The target is a bacterial protein containing a flavodoxin-like fold. Its binding site spans several helices, a strand and a lysine-rich stretch toward the C-terminus, and the starting design is a 90-residue minibinder that meets it mainly through β-strands.

Target sequence: MNVLIVTAHPASHGFTHKIANRYKQEKEKQGDTVFLMDLYKKKYLQPFLCYEDIKKDCKPGISHKIIQDKILWADEIVFVFPVWWFGPPAILKNFLDQNFTSGFAYKYNKNGVRRELLEGRTARIFATADGSRFVYFLFSIAASVRWRVGVLGFCGIELKSLDLFAEMYKRKGEYTRERMLNRVAERARAHAPMKKLKKKSQATKTAARKRKSAGPK

Starting binder sequence: MKVKKTELYPYVLNKDKKKLEVIGMFIFLDEETDEEIAVNSNITFKFEDDDVYLKVDPSYIEVDDEEDEKQVKKLIEEIAEEKVDEFKNL

In silico complex, binder last:
Amino acid sequence: MNVLIVTAHPASHGFTHKIANRYKQEKEKQGDTVFLMDLYKKKYLQPFLCYEDIKKDCKPGISHKIIQDKILWADEIVFVFPVWWFGPPAILKNFLDQNFTSGFAYKYNKNGVRRELLEGRTARIFATADGSRFVYFLFSIAASVRWRVGVLGFCGIELKSLDLFAEMYKRKGEYTRERMLNRVAERARAHAPMKKLKKKSQATKTAARKRKSAGPK
Amino acid sequence: MKVKKTELYPYVLNKDKKKLEVIGMFIFLDEETDEEIAVNSNITFKFEDDDVYLKVDPSYIEVDDEEDEKQVKKLIEEIAEEKVDEFKNL
Repeated sequence: MNVLIVTAHPASHGFTHKIANRYKQEKEKQGDTVFLMDLYKKKYLQPFLCYEDIKKDCKPGISHKIIQDKILWADEIVFVFPVWWFGPPAILKNFLDQNFTSGFAYKYNKNGVRRELLEGRTARIFATADGSRFVYFLFSIAASVRWRVGVLGFCGIELKSLDLFAEMYKRKGEYTRERMLNRVAERARAHAPMKKLKKKSQATKTAARKRKSAGPK
Repeated sequence: MKVKKTELYPYVLNKDKKKLEVIGMFIFLDEETDEEIAVNSNITFKFEDDDVYLKVDPSYIEVDDEEDEKQVKKLIEEIAEEKVDEFKNL
């Protein structure tokens, strides 16, 4: 399996990179090939889109080919980033704007039917945040819809998991760094099939009906 | 540990793959500590003929203990299982 890990944190050391390295280590133990893409490295930097004349004002650089080749190479794409302003850092948003383009990630046929050009790929998200649990409670809802539907699903990529790690809730539910990294490793090892549910038995329905009809005194 | 509040919101129906994505928002009560534990989870249902498949993926879970995390996931599975008949007809 070819795994692309995309990190979006300006510091060269820190928990974002520890998450990425733990996921990489576990995937390599399984015999997978991992490429780690730090968006803050110069070769991946891309200017914001400009547009009175996109050909003149916003010319693509060498970074588009490098990045899009790795997206096509990947079977799984893992995003690791801090939550800034209820969303990804600007550099990660720009990564999506610049590289998940019409004709590459999706297209519309003449009939107006959307074609998903990255179908067959999967993704996981690990995001870190500093704020209160109420902020993350609301954010996780918005993030699930944004990433699963609006970004990844739009292009045919299945989001397998999204994990939000809160590090600064000091009074309750504080997660240790190692526990969070163990969860990252568990995600990397997980090939969990969906659980098959048991059918309700006829005997159970009969027993429940009999208890209702017996009634209290 | 018991569930105090449950909200389930279907948000994506993929008829071709027979999958339903649901956002679950839960408040659990730790009966020993009286502490509330907030959990958000993506829940995926797959409806294949007579069979139903389920996947629970917590996106936010505030639990310090690995055993409590397992218990929370099991409770969410049980709650989701109770909604199968309702969601099958969406």

All structures and effects on binding described here come from computation, not experiment. Each mutant is made from the running best, initially the starting design, and compared with it.

## Mutant 1: Y53S

Y53S removes a ring from the binder's fourth strand, where Tyr53 lies against target Met194, Lys195 and Lys196. Computed binding goes down. The mutant cannot be placed reliably on the target, so its contacts are unknown, but serine is probably too small to cover the same stretch.

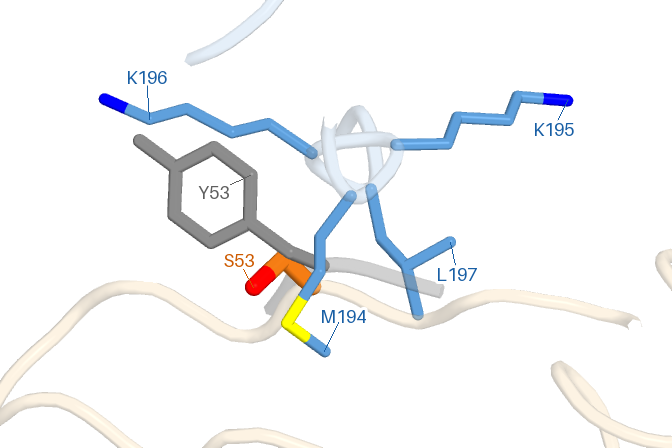
Y53S beside target Met194, Lys195, Lys196 and Leu197, with the old side chain in gray, the new one in orange and target residues in blue. These views use one predicted model apiece and draw its polar contacts as dashes; the text follows the consensus of the predictions, so the two can differ.

## Mutant 2: A38L

A38L enlarges binder Ala38, a third-strand residue touching target Phe137. Computed binding goes up, and this mutant becomes the running best. Leucine reaches target Arg133 as well as Phe137, likely burying more nonpolar surface between the arginine's stem and the aromatic ring.

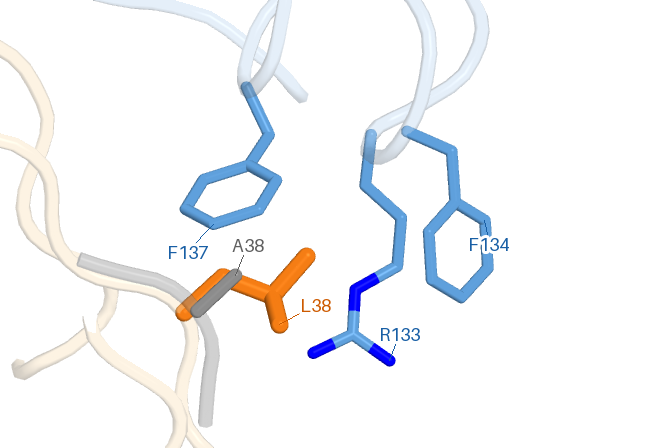
A38L with target Arg133, Phe134 and Phe137.

## Mutant 3: I23V

In the binder's second strand, Ile23 rests on target Ile141, and I23V shortens it by one carbon. Computed binding holds about steady, so the change is not kept. Valine still reaches Ile141, which suggests the extra carbon adds little.

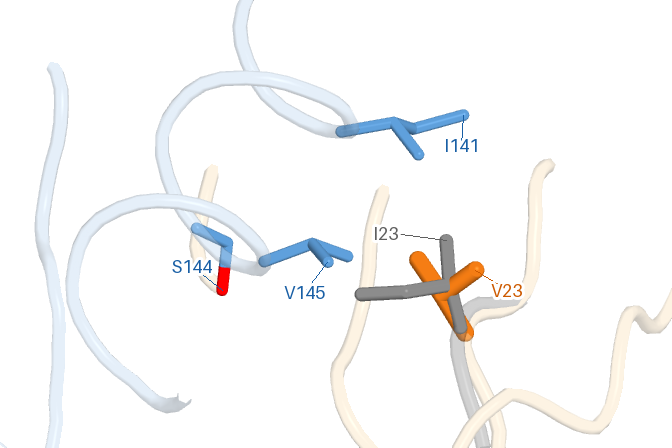
I23V near target Ile141, Ser144 and Val145.

## Mutant 4: P58W, Y60M and D85Y

P58W and Y60M alter the binder's fourth strand, and D85Y its helix. The Pro58 backbone hydrogen-bonds to target Arg187, Tyr60 sits among target Tyr136, Phe137, Leu164 and Ala166, and Asp85 has no lasting target contact.

Together the changes send computed binding down. Trp58 only grazes Arg187, Met60 lies against target Ser140, and Tyr85 stays off the interface. The backbone hydrogen bond from binder Ser59 to target Leu164 also disappears. Losing the well-seated Tyr60 ring is a plausible cause, but the changes cannot be separated.

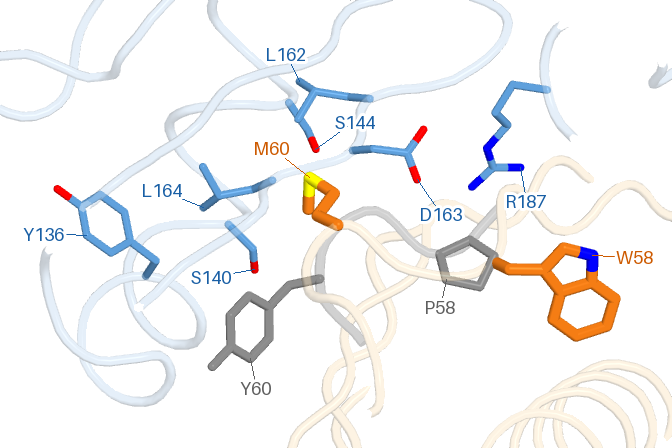
Y60M and P58W among target Tyr136, Ser140, Leu162, Leu164 and Arg187.

## Mutant 5: F26W, I61E and D85G

This mutant combines F26W in the second strand, I61E in the fourth and D85G in the helix. Binder Phe26 and Ile61 only brush target Phe137 and Arg183, respectively, while Asp85 has no regular partner on the target.

Computed binding goes down, and the binder shifts position. Glu61 now lies against target Tyr136 and Leu164, while Trp26 and Gly85 make no stable contact. A charge beside nonpolar residues could be costly, as could glycine in a helix, though neither is tested alone.

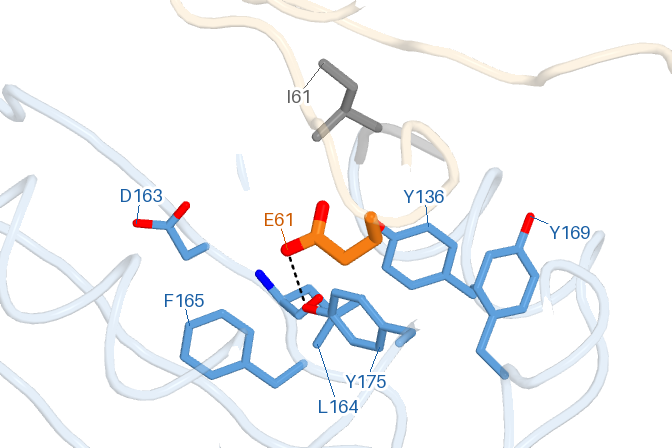
I61E, with the old binder laid onto the new pose, near target Tyr136, Asp163, Leu164 and Phe165.

## Mutant 6: L38D

L38D puts a negative charge where binder Leu38 meets target Arg133 and Phe137. Computed binding goes down sharply. Aspartate forms a salt bridge with Arg133 but lets go of Phe137, and binder Ile23 and Asn40 lose target Ile141. The charge pair apparently cannot make up for the lost nonpolar contact.

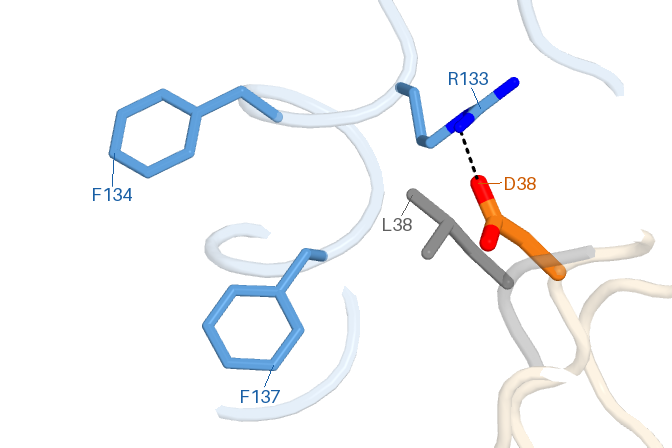
L38D beside target Arg133, Phe134 and Phe137.

## Mutant 7: Y11E

Y11E replaces binder Tyr11, a first-strand residue that covers target Val145, Arg148 and Val149 and hydrogen-bonds to the arginine. With glutamate there, computed binding goes down. Glu11 only skims Val149, although binder Glu21 gains a salt bridge to Arg148. This patch seems to prefer a broad ring to an opposing charge.

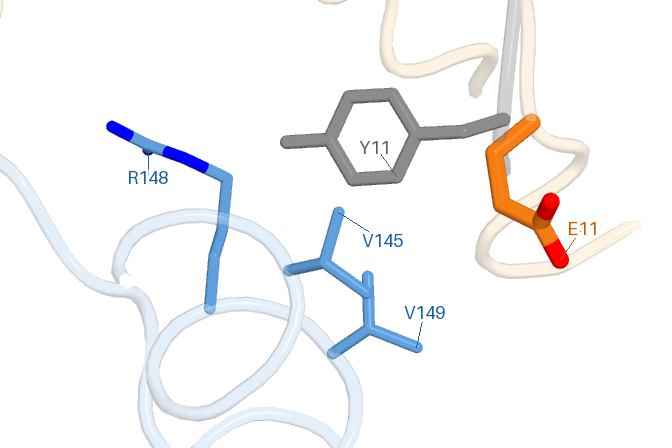
Y11E with target Val145, Arg148 and Val149.

## Mutant 8: F26L

Binder Phe26 has only a glancing contact with target Phe137, and F26L swaps its ring for a branched chain. Computed binding goes down. Leucine touches Phe137 just as lightly, so local contacts do not explain the result. The effect may be indirect, since binder Tyr11 loses its hold on target Arg148 and Val149.

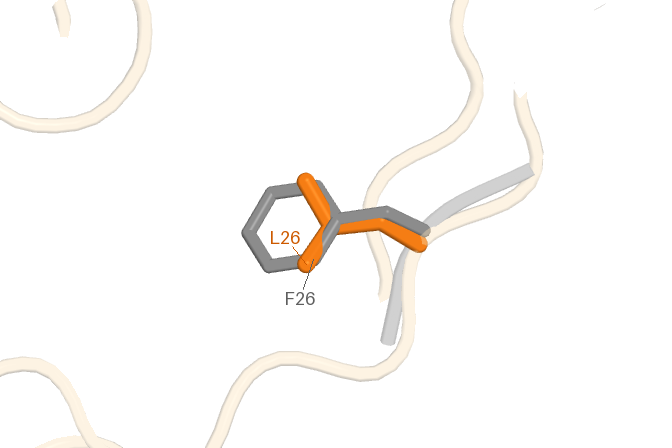
F26L, with no target residue near enough to draw.

## Mutant 9: N42L

N42L removes the amide of binder Asn42, which lies against target Arg148 from the third strand and hydrogen-bonds to it. Computed binding goes down by a wide margin. Leucine still touches the arginine but cannot make the hydrogen bond, and binder Glu21 loses contact with it. Covering that charge without offering a polar partner is the likely cost.

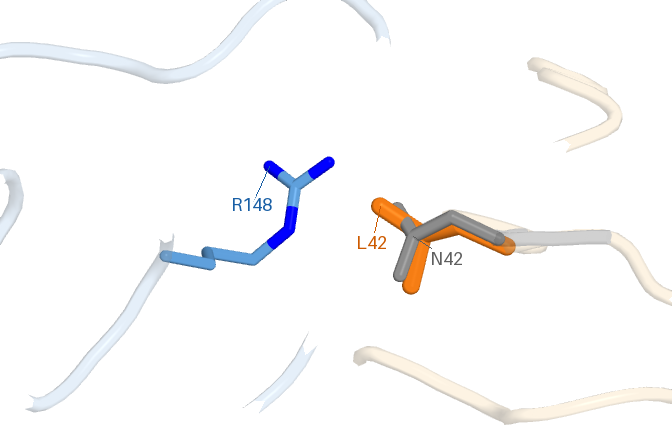
N42L next to target Arg148.

## Mutant 10: D57S

On the fourth strand, binder Asp57 forms a salt bridge with target Arg187, and D57S makes it small and neutral. Computed binding goes up, giving a new running best.

Ser57 hydrogen-bonds to the backbone of target Lys160, and the backbone of binder Ile61 gains a hydrogen bond to target Arg183. Serine may let the strand settle more favorably, outweighing the loss of both the original salt bridge and one between binder Glu69 and target Arg179.

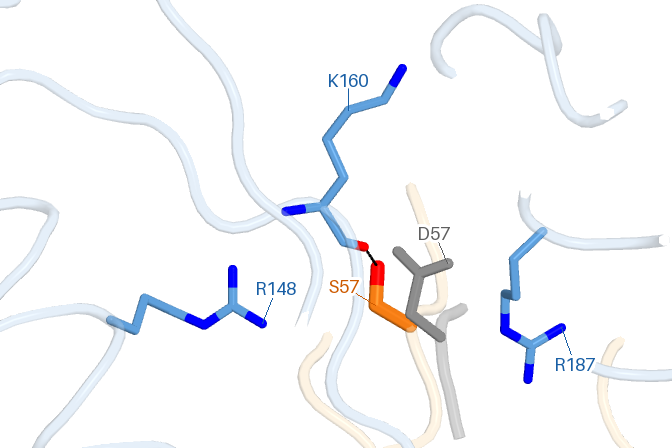
D57S with target Arg148, Lys160 and Arg187.

## Mutant 11: L38A

L38A restores the starting residue where binder Leu38 now touches target Arg133, Phe134 and Phe137. The reversal takes computed binding down. Alanine keeps no lasting target contact, and the hydrogen bonds just gained by binder Ser57 and Ile61 vanish. This supports the idea that the position needs leucine's reach.

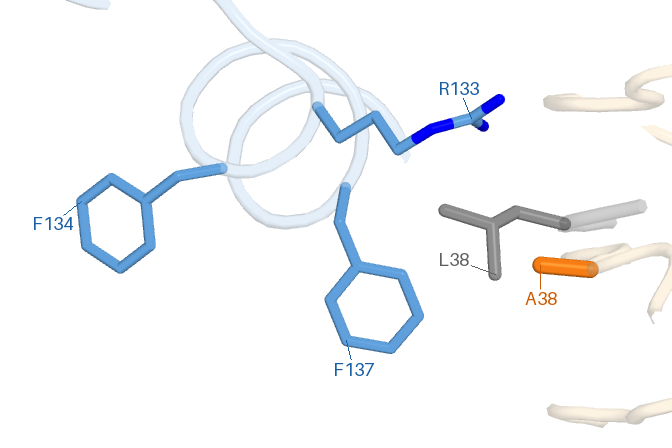
L38A near target Arg133, Phe134 and Phe137.

## Mutant 12: V52L

V52L lengthens binder Val52, a fourth-strand residue that touches target Leu197 and pairs with its backbone. Computed binding goes down steeply. Leucine keeps both interactions, so the local contacts offer no explanation. Farther along, binder Tyr60 leaves target Tyr136, Phe137 and Leu164 for Asp163 and Phe165, hinting that the new shape disturbs how the strand sits.

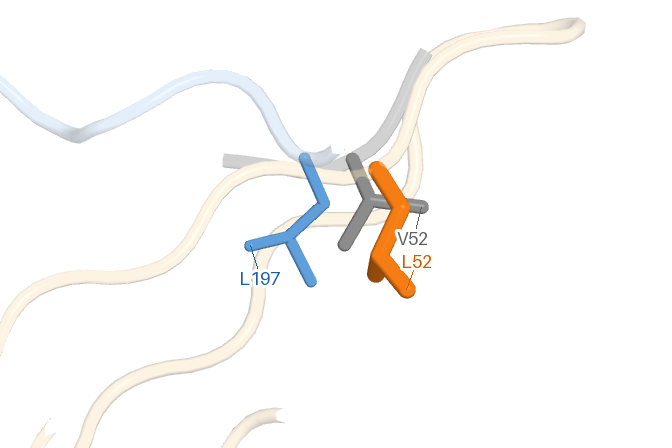
V52L beside target Leu197.

## Mutant 13: L38K, P58I and S59I

Here L38K accompanies two fourth-strand changes, P58I and S59I. Binder Leu38 rests on target Arg133, Phe134 and Phe137, while Pro58 grazes target Leu162 and Ser59 lightly touches target Ser140, Ser144 and Leu162 through Leu164.

Computed binding goes down. Lys38 has no stable contact, although the Ile58 backbone hydrogen-bonds to target Arg187, and Ile59 meets Ser140 and pairs with the Leu164 backbone. Lysine beside the positive Arg133 is a reasonable suspect, but this mutant does not isolate it.

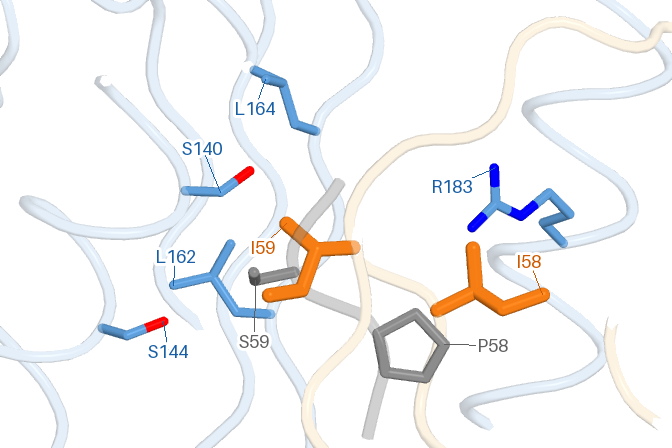
S59I and P58I among target Ser140, Ser144, Leu162, Leu164 and Arg183.

## Mutant 14: V52T

V52T swaps a methyl for a hydroxyl where binder Val52 lies alongside target Leu197. Computed binding is essentially unchanged, and valine stays. Threonine preserves the contact and the backbone hydrogen bond. Unlike leucine, it shares valine's size and β-branching, so shape seems to matter more than polarity here.

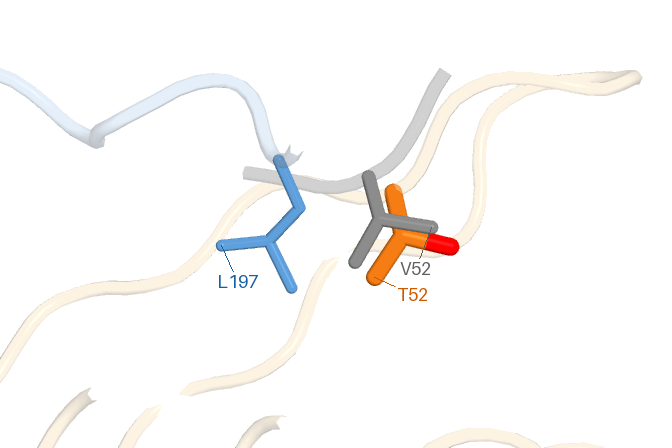
V52T next to target Leu197.

## Mutant 15: L38V

L38V shortens binder Leu38, the partner of target Arg133, Phe134 and Phe137, while keeping it nonpolar. Computed binding goes down. Valine holds none of those contacts steadily, suggesting that a nonpolar side chain must also be long enough to span the gap.

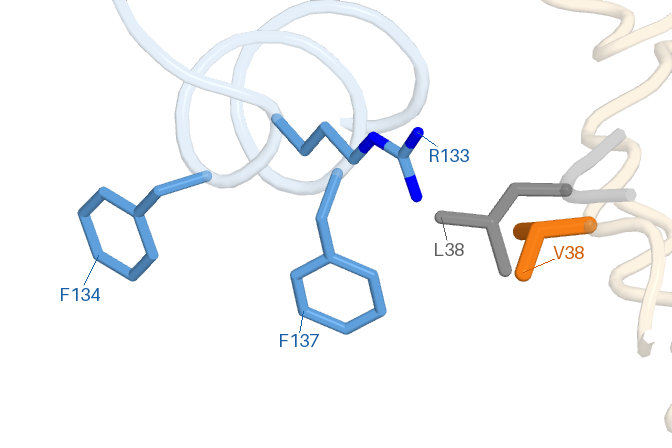
L38V with target Arg133, Phe134 and Phe137.

## Mutant 16: S59I

S59I now comes alone, replacing a binder serine that only brushes target Ser140, Ser144 and Leu162 through Leu164. Computed binding goes up, and the change joins the running best.

Ile59 fits against Ser140 and Leu162 and makes a backbone hydrogen bond with Leu164. Isoleucine favors strands, so it probably steadies this pairing while filling space. The drop in mutant 13 therefore seems to involve its other changes.

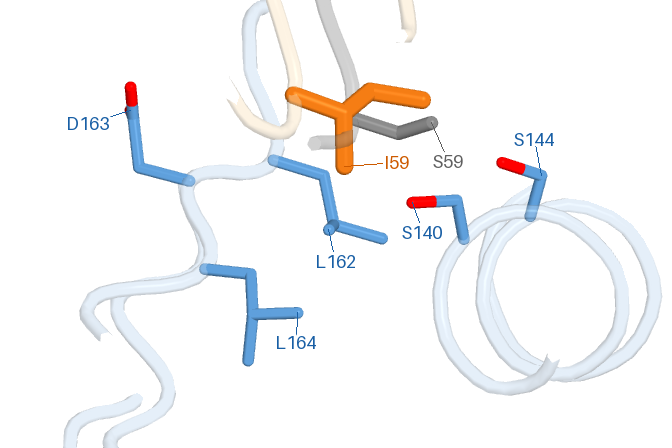
S59I among target Ser140, Ser144, Leu162, Asp163 and Leu164.

## Mutant 17: V12Q, N40S and P58I

V12Q, N40S and P58I alter the binder's first, third and fourth strands. Val12 touches target Val149, Asn40 contacts and hydrogen-bonds to target Ser140, and Pro58 skims target Leu162, Asp163 and Arg187.

Computed binding goes up, and all three changes are kept. Gln12 still touches Val149, Ser40 keeps the Ser140 hydrogen bond and meets target Phe137, and the Ile58 backbone bonds to Arg187. Binder Ser57 also bonds to Arg187, and binder Glu35 gains a salt bridge with target Lys170. The sheet may fit more closely overall, but no single change can be credited.

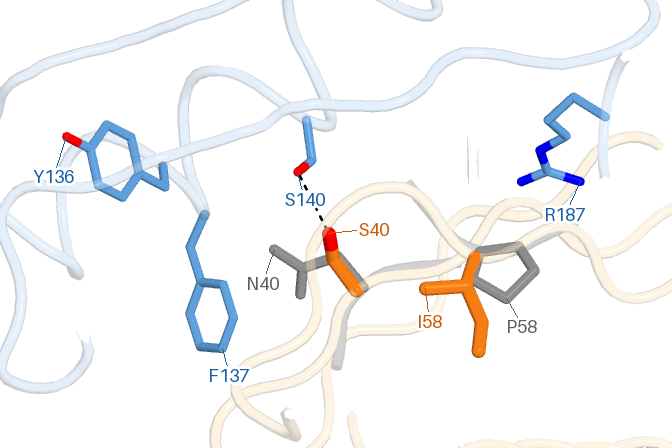
N40S and P58I near target Tyr136, Phe137, Ser140 and Arg187.

## The best design and what the target wants

Mutant 17 is the best design overall. It carries V12Q, A38L, N40S, D57S, P58I and S59I, and its computed binding is far above that of the start.

Final binder sequence: MKVKKTELYPYQLNKDKKKLEVIGMFIFLDEETDEEILVSSNITFKFEDDDVYLKVSIIYIEVDDEEDEKQVKKLIEEIAEEKVDEFKNL

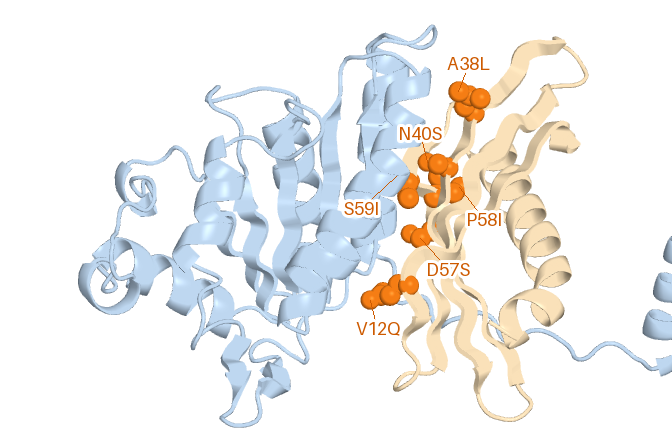
The whole final complex, with the target in pale blue, the binder in pale orange and side chains that differ from the start as orange spheres.

The predictions favor a binder whose fourth strand pairs with the target's backbone at Leu164, Lys195 and Leu197. Along that binder strand, they favor a small β-branched residue at 52, tyrosine over serine at 53, serine over aspartate at 57 and isoleucine at 59. Keeping Tyr60 also looks useful, although it is changed only in combination. The same caution applies to Gln12, Ser40 and Ile58.

Against the target's helices, the predictions favor a nonpolar side chain with leucine's reach at binder position 38, facing Arg133 and Phe137. Near target Arg148, they favor tyrosine at binder position 11 and polar asparagine at 42, though the latter has no steady contact in the final model. They also prefer phenylalanine to leucine at binder position 26, while 23 accepts isoleucine or valine.

The changes to avoid, by these predictions, are short or charged residues at 38 and leucine at 42 or 52. Acidic binder residues do pair with the site's many arginines and lysines, but trading Tyr11 or Leu38 for another acid lowers computed binding.